Engineer: The target is a bacterial carrier domain-containing protein.

Target sequence: MDTDLNNISVKIKRELSDFLGIDMEDVDDETSLKEDLHMDPASITDYIEILSKAGFDTDRLDLTEIETFGDLLEALSSHT

Starting minibinder: SAKKEFLELIEELLELAEKDPEKFKGAAANARYIYNSVVEGGYEDDEDYLERLNRFLKEQIAKVKELLANQ

Predicted starting complex, target first:
Amino acid sequence: MDTDLNNISVKIKRELSDFLGIDMEDVDDETSLKEDLHMDPASITDYIEILSKAGFDTDRLDLTEIETFGDLLEALSSHT
Amino acid sequence: SAKKEFLELIEELLELAEKDPEKFKGAAANARYIYNSVVEGGYEDDEDYLERLNRFLKEQIAKVKELLANQ
Repeated sequence: MDTDLNNISVKIKRELSDFLGIDMEDVDDETSLKEDLHMDPASITDYIEILSKAGFDTDRLDLTEIETFGDLLEALSSHT
Repeated sequence: SAKKEFLELIEELLELAEKDPEKFKGAAANARYIYNSVVEGGYEDDEDYLERLNRFLKEQIAKVKELLANQ
């Protein structure tokens, strides 16, 4: 049962939507952080700091491998 | 200046990451990504932009130093 992953996804999406001032329903797994949400590197690093302070493990994130919200979710939920 | 500090923080983060390259390869990749984005985007003289990145770099450096101290 992947109920905990869905809750984690909702929390991460809420943090992003709050950070950007947009509706959560405007973000899905295929939404590009740079092209669709227009986040520049400084905005991306600001958001990553917010997630870190909220308790998410951001230490292993490789920003060069993250294009979409789905990429971010996978990286944050990965333990290997 | 914010530019001088930015370059110093990038260099420091990369030097610290080299102390355990496998553990900190993500931090090193992020430092290079951030450096390249500033140079390629033409942000070298944008003080406010660099100050935002400098805050992030300082946090990354502090985390790496803490992890190294706890080895």

Analyst: All structures and changes in binding here are predictions, not measurements.

Engineer: What does N30Q do, in the binder's second helix?

Analyst: It is predicted to diminish binding. N30 hydrogen-bonds to the backbone of target L61 and L63 and rests against L63. With glutamine, no reliable bound arrangement emerges. Its extra methylene may carry the amide past those backbone partners.

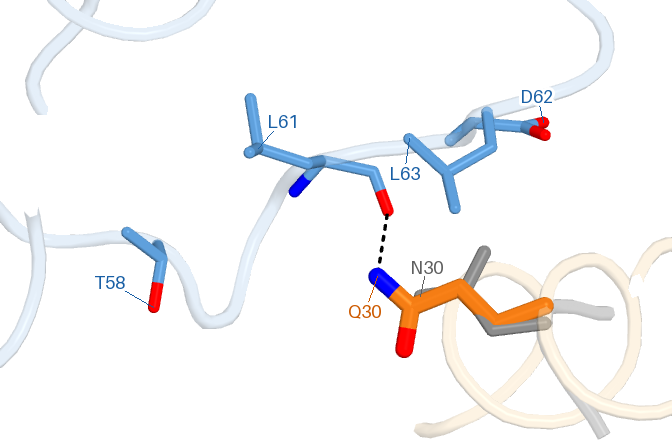
N30Q near target L61 and L63, with the old side chain gray, the new one orange and target residues blue. Here and below, any dashes link polar atoms that lie close in one sampled model; the text follows the consensus of the predictions, so the two can differ.

Engineer: What about A17Y in helix 1 with F56R in helix 3?

Analyst: That variant comes out behind the start in the prediction. A17 has no consistent target contact, while F56 lies against target T45 and E49. The variant cannot be placed with confidence. Losing the ring is a plausible cause, but the two mutations are not separated.

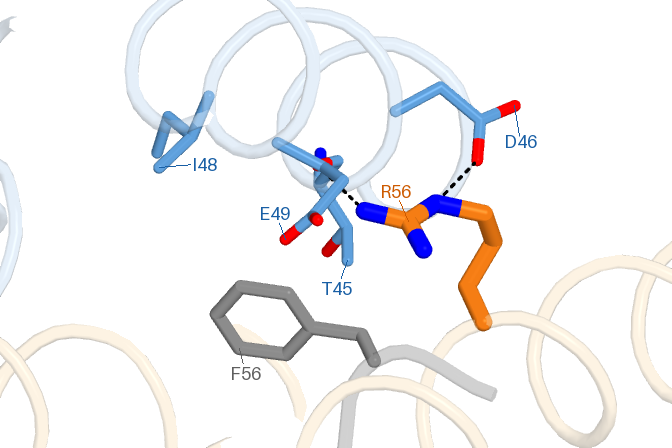
F56R beside target T45 and E49.

Engineer: And K63Q, late in helix 3?

Analyst: Predicted binding is about the same. A hydrogen bond to target S52 gives way to contact with target D59. Binder R55 gains a salt bridge to target E49, and binder F56 reaches target L63, but with no net benefit, so the start remains the current lead.

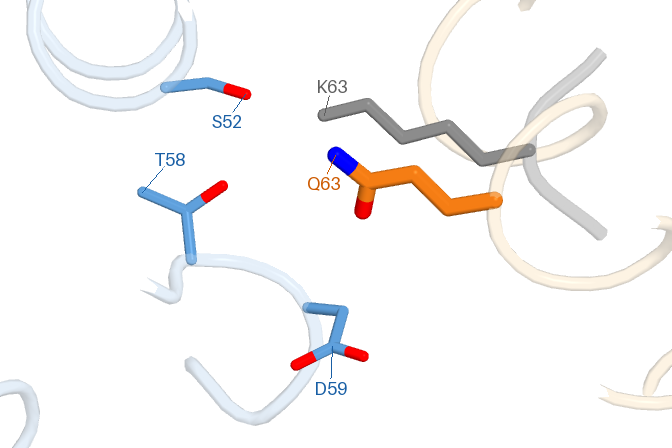
K63Q with target S52 and D59.

Engineer: How does N30L fare?

Analyst: It comes out behind in the prediction, with no dependable placement on the target. Leucine is close to asparagine in size, but its side chain cannot hydrogen-bond to the target backbone, which may be what matters.

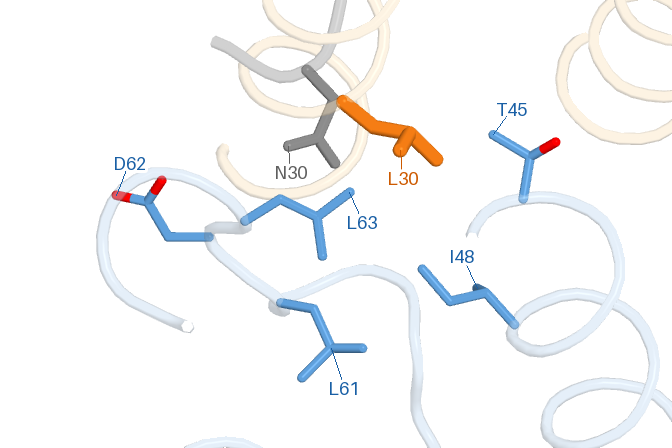
N30L near target L61, D62 and L63.

Engineer: What about an aromatic there, N30Y?

Analyst: Tyrosine is predicted to diminish binding too, and how this variant would sit is uncertain. Its hydroxyl can form hydrogen bonds, but probably lies too far out to replace the short amide.

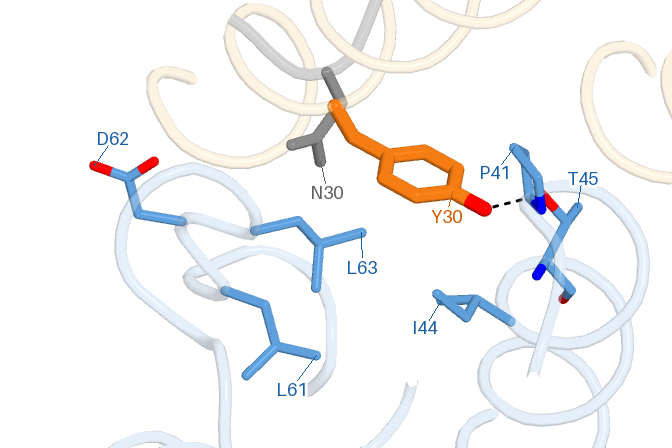
N30Y among target I44, T45, L61 and L63.

Engineer: And N30F?

Analyst: The prediction puts it behind, again without a trustworthy complex. Phenylalanine offers bulk and no polar group. Together these variants suggest that the site needs both asparagine's length and its hydrogen bonding.

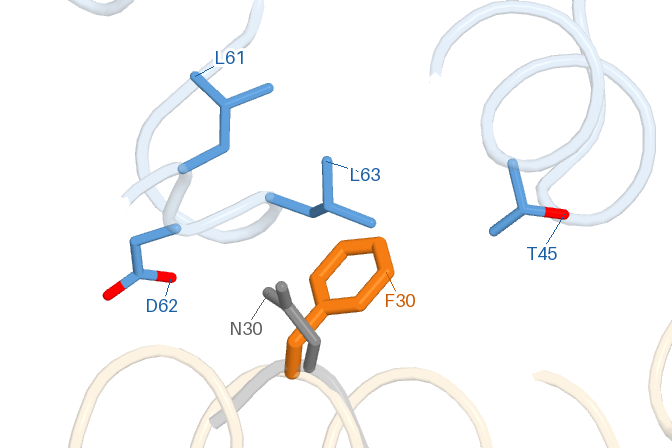
N30F laid onto the earlier design's pose, near target L61 and L63.

Engineer: What happens with G26P, in helix 2?

Analyst: It is predicted to boost binding greatly and becomes the current lead. Glycine only grazes target L61, whereas proline sits against R60 and D62 in that target loop. Binder Y49 also gains a hydrogen bond to the backbone of target A42. Proline may help by filling space beside the loop and replacing a very flexible residue.

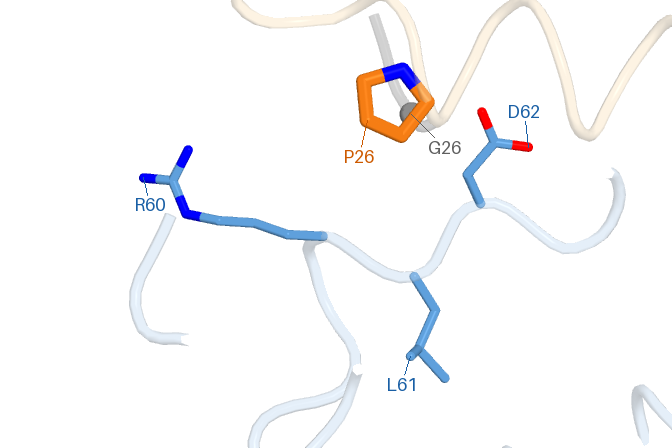
G26P beside target R60, L61 and D62.

Engineer: With P26 in place, what does Y49I do in helix 3?

Analyst: This variant comes out far ahead in the prediction and is carried forward. Isoleucine keeps tyrosine's contacts with target D40 and A42 but loses the backbone hydrogen bond. Binder I34 now meets target T45, and binder Y43 meets target D40 and P41, although P26 loses target D62. The smaller side chain may let neighbouring residues settle closer.

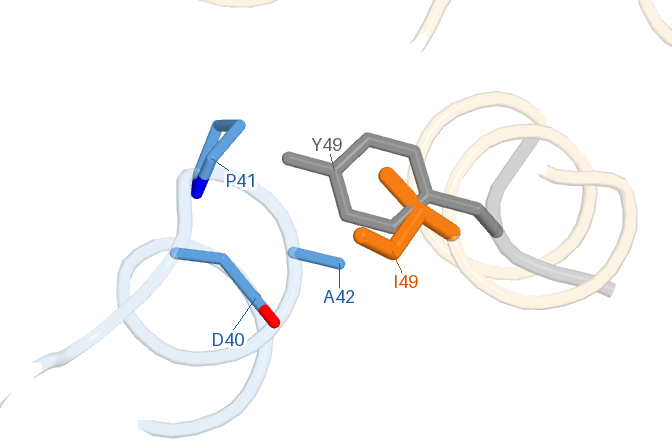
Y49I with target D40, P41 and A42.

Engineer: And isoleucine further along that helix, F56I?

Analyst: It is predicted to diminish binding sharply. Phenylalanine spans target T45 and E49, while isoleucine reaches only T45. Binder I34 and L53 also lose target T45, and binder I49 loses target A42. The broad ring seems to support the packing around it.

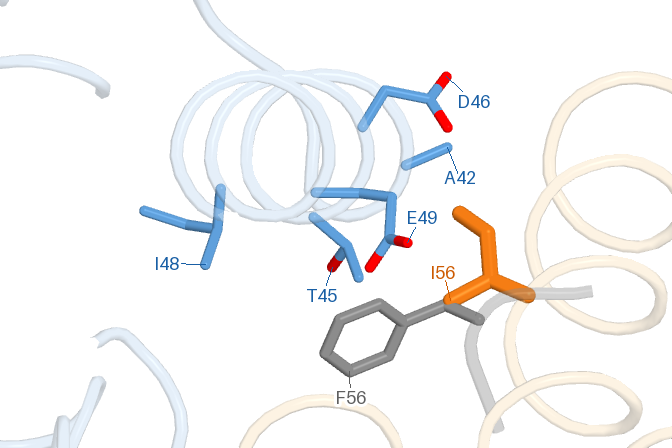
F56I near target A42, T45 and E49.

Engineer: Suppose G42N, in a binder loop, is paired with I49Y.

Analyst: The pair falls far behind the current lead in the prediction. Binder position 42 has no persistent target contact either way. The restored tyrosine still touches target D40 and A42, and binder F56 gains target I48, but binder Y43 loses target D40 and P41, and binder L53 also loses P41. That fits tyrosine being too bulky, though losing the loop glycine may contribute.

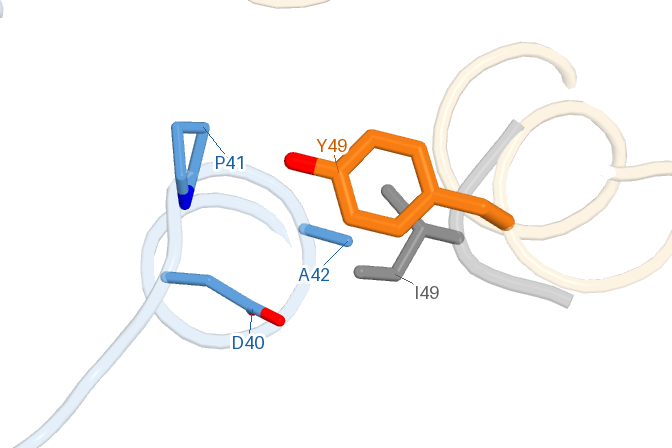
I49Y beside target D40, P41 and A42.

Engineer: What about R52H with K63N, both in helix 3?

Analyst: Together they are predicted to diminish binding greatly. R52 forms a salt bridge with target D46, hydrogen-bonds to target S43 and leans on target A42. Histidine keeps only the A42 contact. In the current lead, K63 forms a salt bridge with target D59, which asparagine replaces with a hydrogen bond. Removing two positive charges from an acidic surface is the likely cost, though each one's share is unknown.

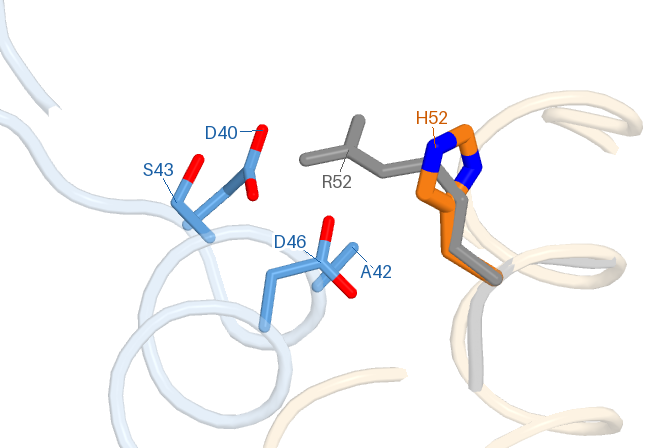
R52H with target A42, S43 and D46.

Engineer: How does S37F do, in helix 2?

Analyst: It comes out far behind in the prediction. Serine touches target P41, and phenylalanine touches both P41 and D40, so the contacts do not explain the drop. The space may simply suit a small residue.

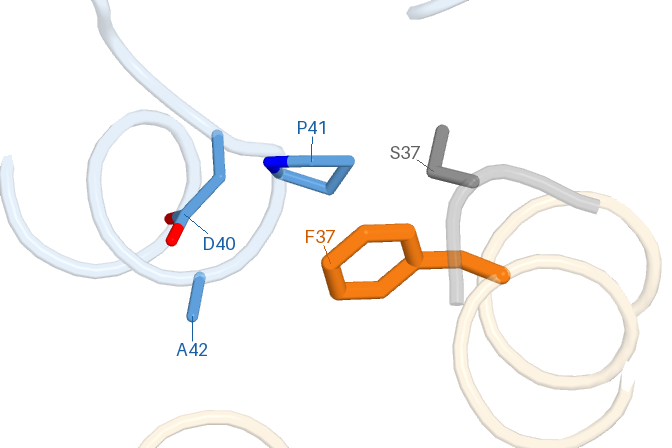
S37F near target D40 and P41.

Engineer: What of Y33W in helix 2 with E59I in helix 3?

Analyst: This pair is predicted to boost binding, and both mutations join the current lead. Tryptophan keeps tyrosine's contacts with target L63 and T64 and extends to target P41 and I44, a largely nonpolar patch. Binder E59 sits near the like charge of target E49, whereas isoleucine rests against it without that repulsion. Either change, or both, could account for the gain.

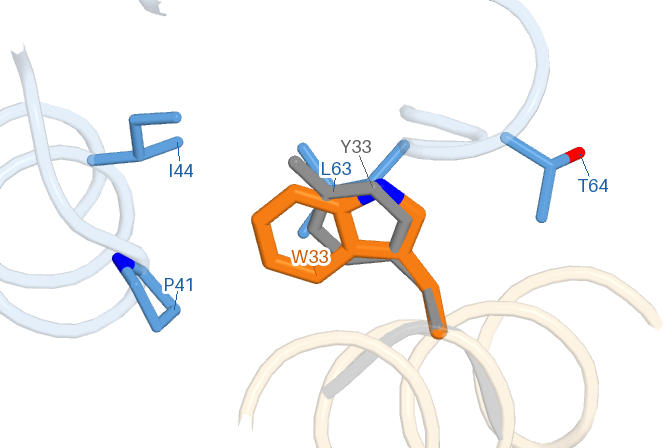
Y33W among target P41, I44, L63 and T64.

Engineer: And A29M in helix 2 together with I49E?

Analyst: Predicted binding hardly moves, so neither is kept. Methionine lies against target D62 and T64, which alanine only brushes. Glutamate retains the contacts with target D40 and A42 and hydrogen-bonds to the A42 backbone, but brings a like charge near D40. Binder R52 gains a salt bridge to that aspartate. Gains and costs may cancel.

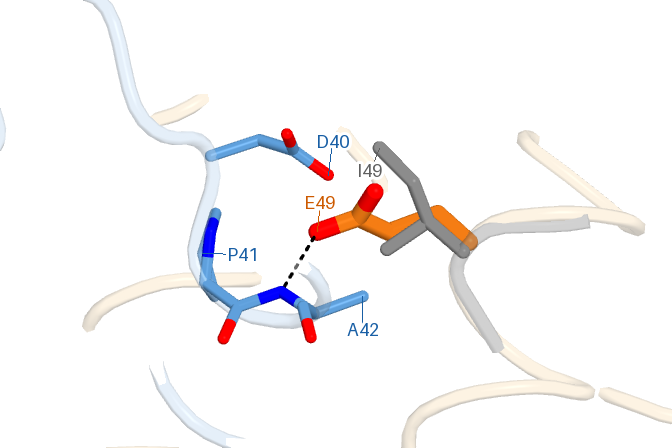
I49E beside target D40 and A42.

Engineer: What do R52I and K63Y do together?

Analyst: They come out behind in the prediction. Isoleucine keeps target A42 but gives up arginine's links to target S43 and D46. Tyrosine touches and hydrogen-bonds to target D59 in place of the salt bridge. Binder I59 and Q60 also lose their hold on target E49. Again, neutral replacements seem to serve this acidic surface less well.

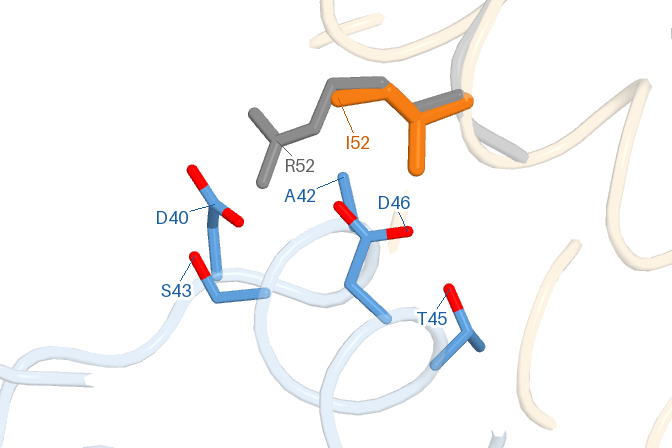
R52I near target A42, S43 and D46.

Engineer: How about adjacent tyrosines, A29Y and N30Y?

Analyst: They are predicted to diminish binding severely, and the binder sits differently. Y29 touches and hydrogen-bonds to target K34, away from alanine's light contacts with target D62 and T64. Y30 lies against target L63 and T64 without asparagine's backbone hydrogen bonds. This fits N30 helping to position the binder, though both mutations could drive the shift.

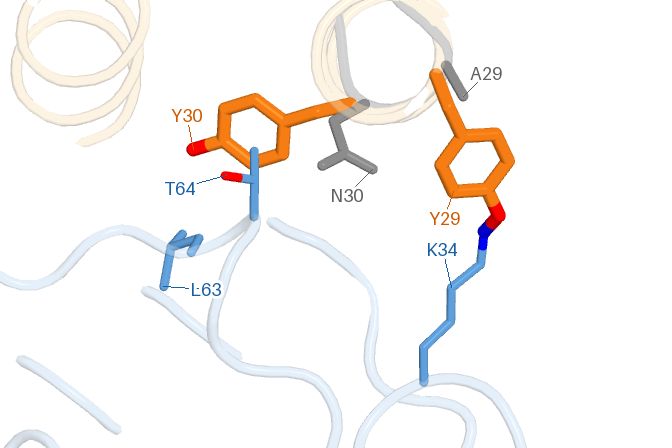
N30Y and A29Y with target K34, L63 and T64, the old binder laid onto the new pose.

Engineer: What does P26N do?

Analyst: It comes out about level in the prediction, and proline stays. Proline rests on target R60, while asparagine hydrogen-bonds to that residue's backbone and touches target L61. The advantage over glycine may therefore come from engaging this loop, with no special need for proline's ring.

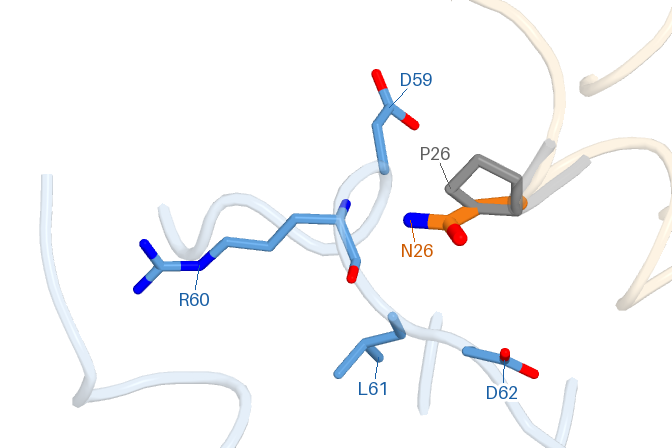
P26N beside target R60 and L61.

Engineer: And F56Y?

Analyst: Predicted binding is essentially unchanged, so phenylalanine is retained. Both rings cover target T45 and E49. Set beside the isoleucine variant, this suggests that the aromatic surface matters and the hydroxyl adds little.

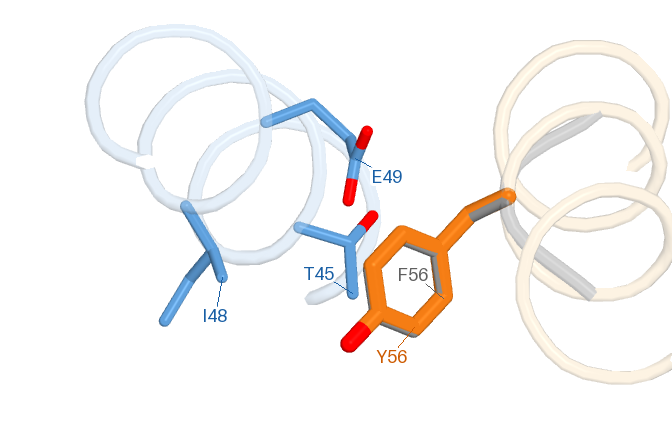
F56Y near target T45 and E49.

Engineer: Which design is best overall?

Analyst: The one carrying G26P, Y33W, Y49I and E59I. It comes out far ahead of the start in the prediction, with a confidently modelled interface.

Final sequence: SAKKEFLELIEELLELAEKDPEKFKPAAANARWIYNSVVEGGYEDDEDILERLNRFLKIQIAKVKELLANQ

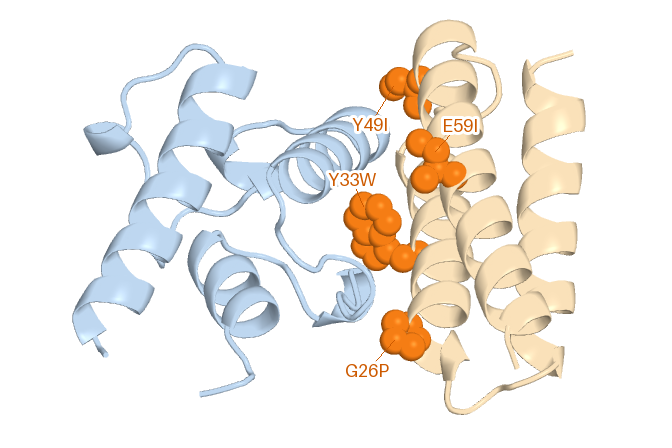
The final complex, with the target pale blue, the binder pale orange and side chains that differ from the start as orange spheres.

Engineer: So what does this target want from a binder?

Analyst: On binder helix 2, the predictions favor asparagine at 30 to hydrogen-bond with the backbone of target L61 and L63, and proline or asparagine at 26 beside target R60. They also favor a small residue at 37 against target P41. Tryptophan at 33 covers the nonpolar patch, though its benefit is seen only together with isoleucine at 59.

On helix 3, they favor isoleucine over tyrosine at 49, next to target D40 and A42, and an aromatic ring at 56 across target T45 and E49. Arginine at 52 and lysine at 63 complement target D46 and D59, although replacing K63 alone makes little difference in the starting design. Binder I34, Y43, L53 and Q60 complete the modelled interface.

The predictions argue against replacing binder N30, leaving glycine at 26, putting large rings at 37 or 49, removing the ring at 56, or dropping the positive charges at 52 and 63 together.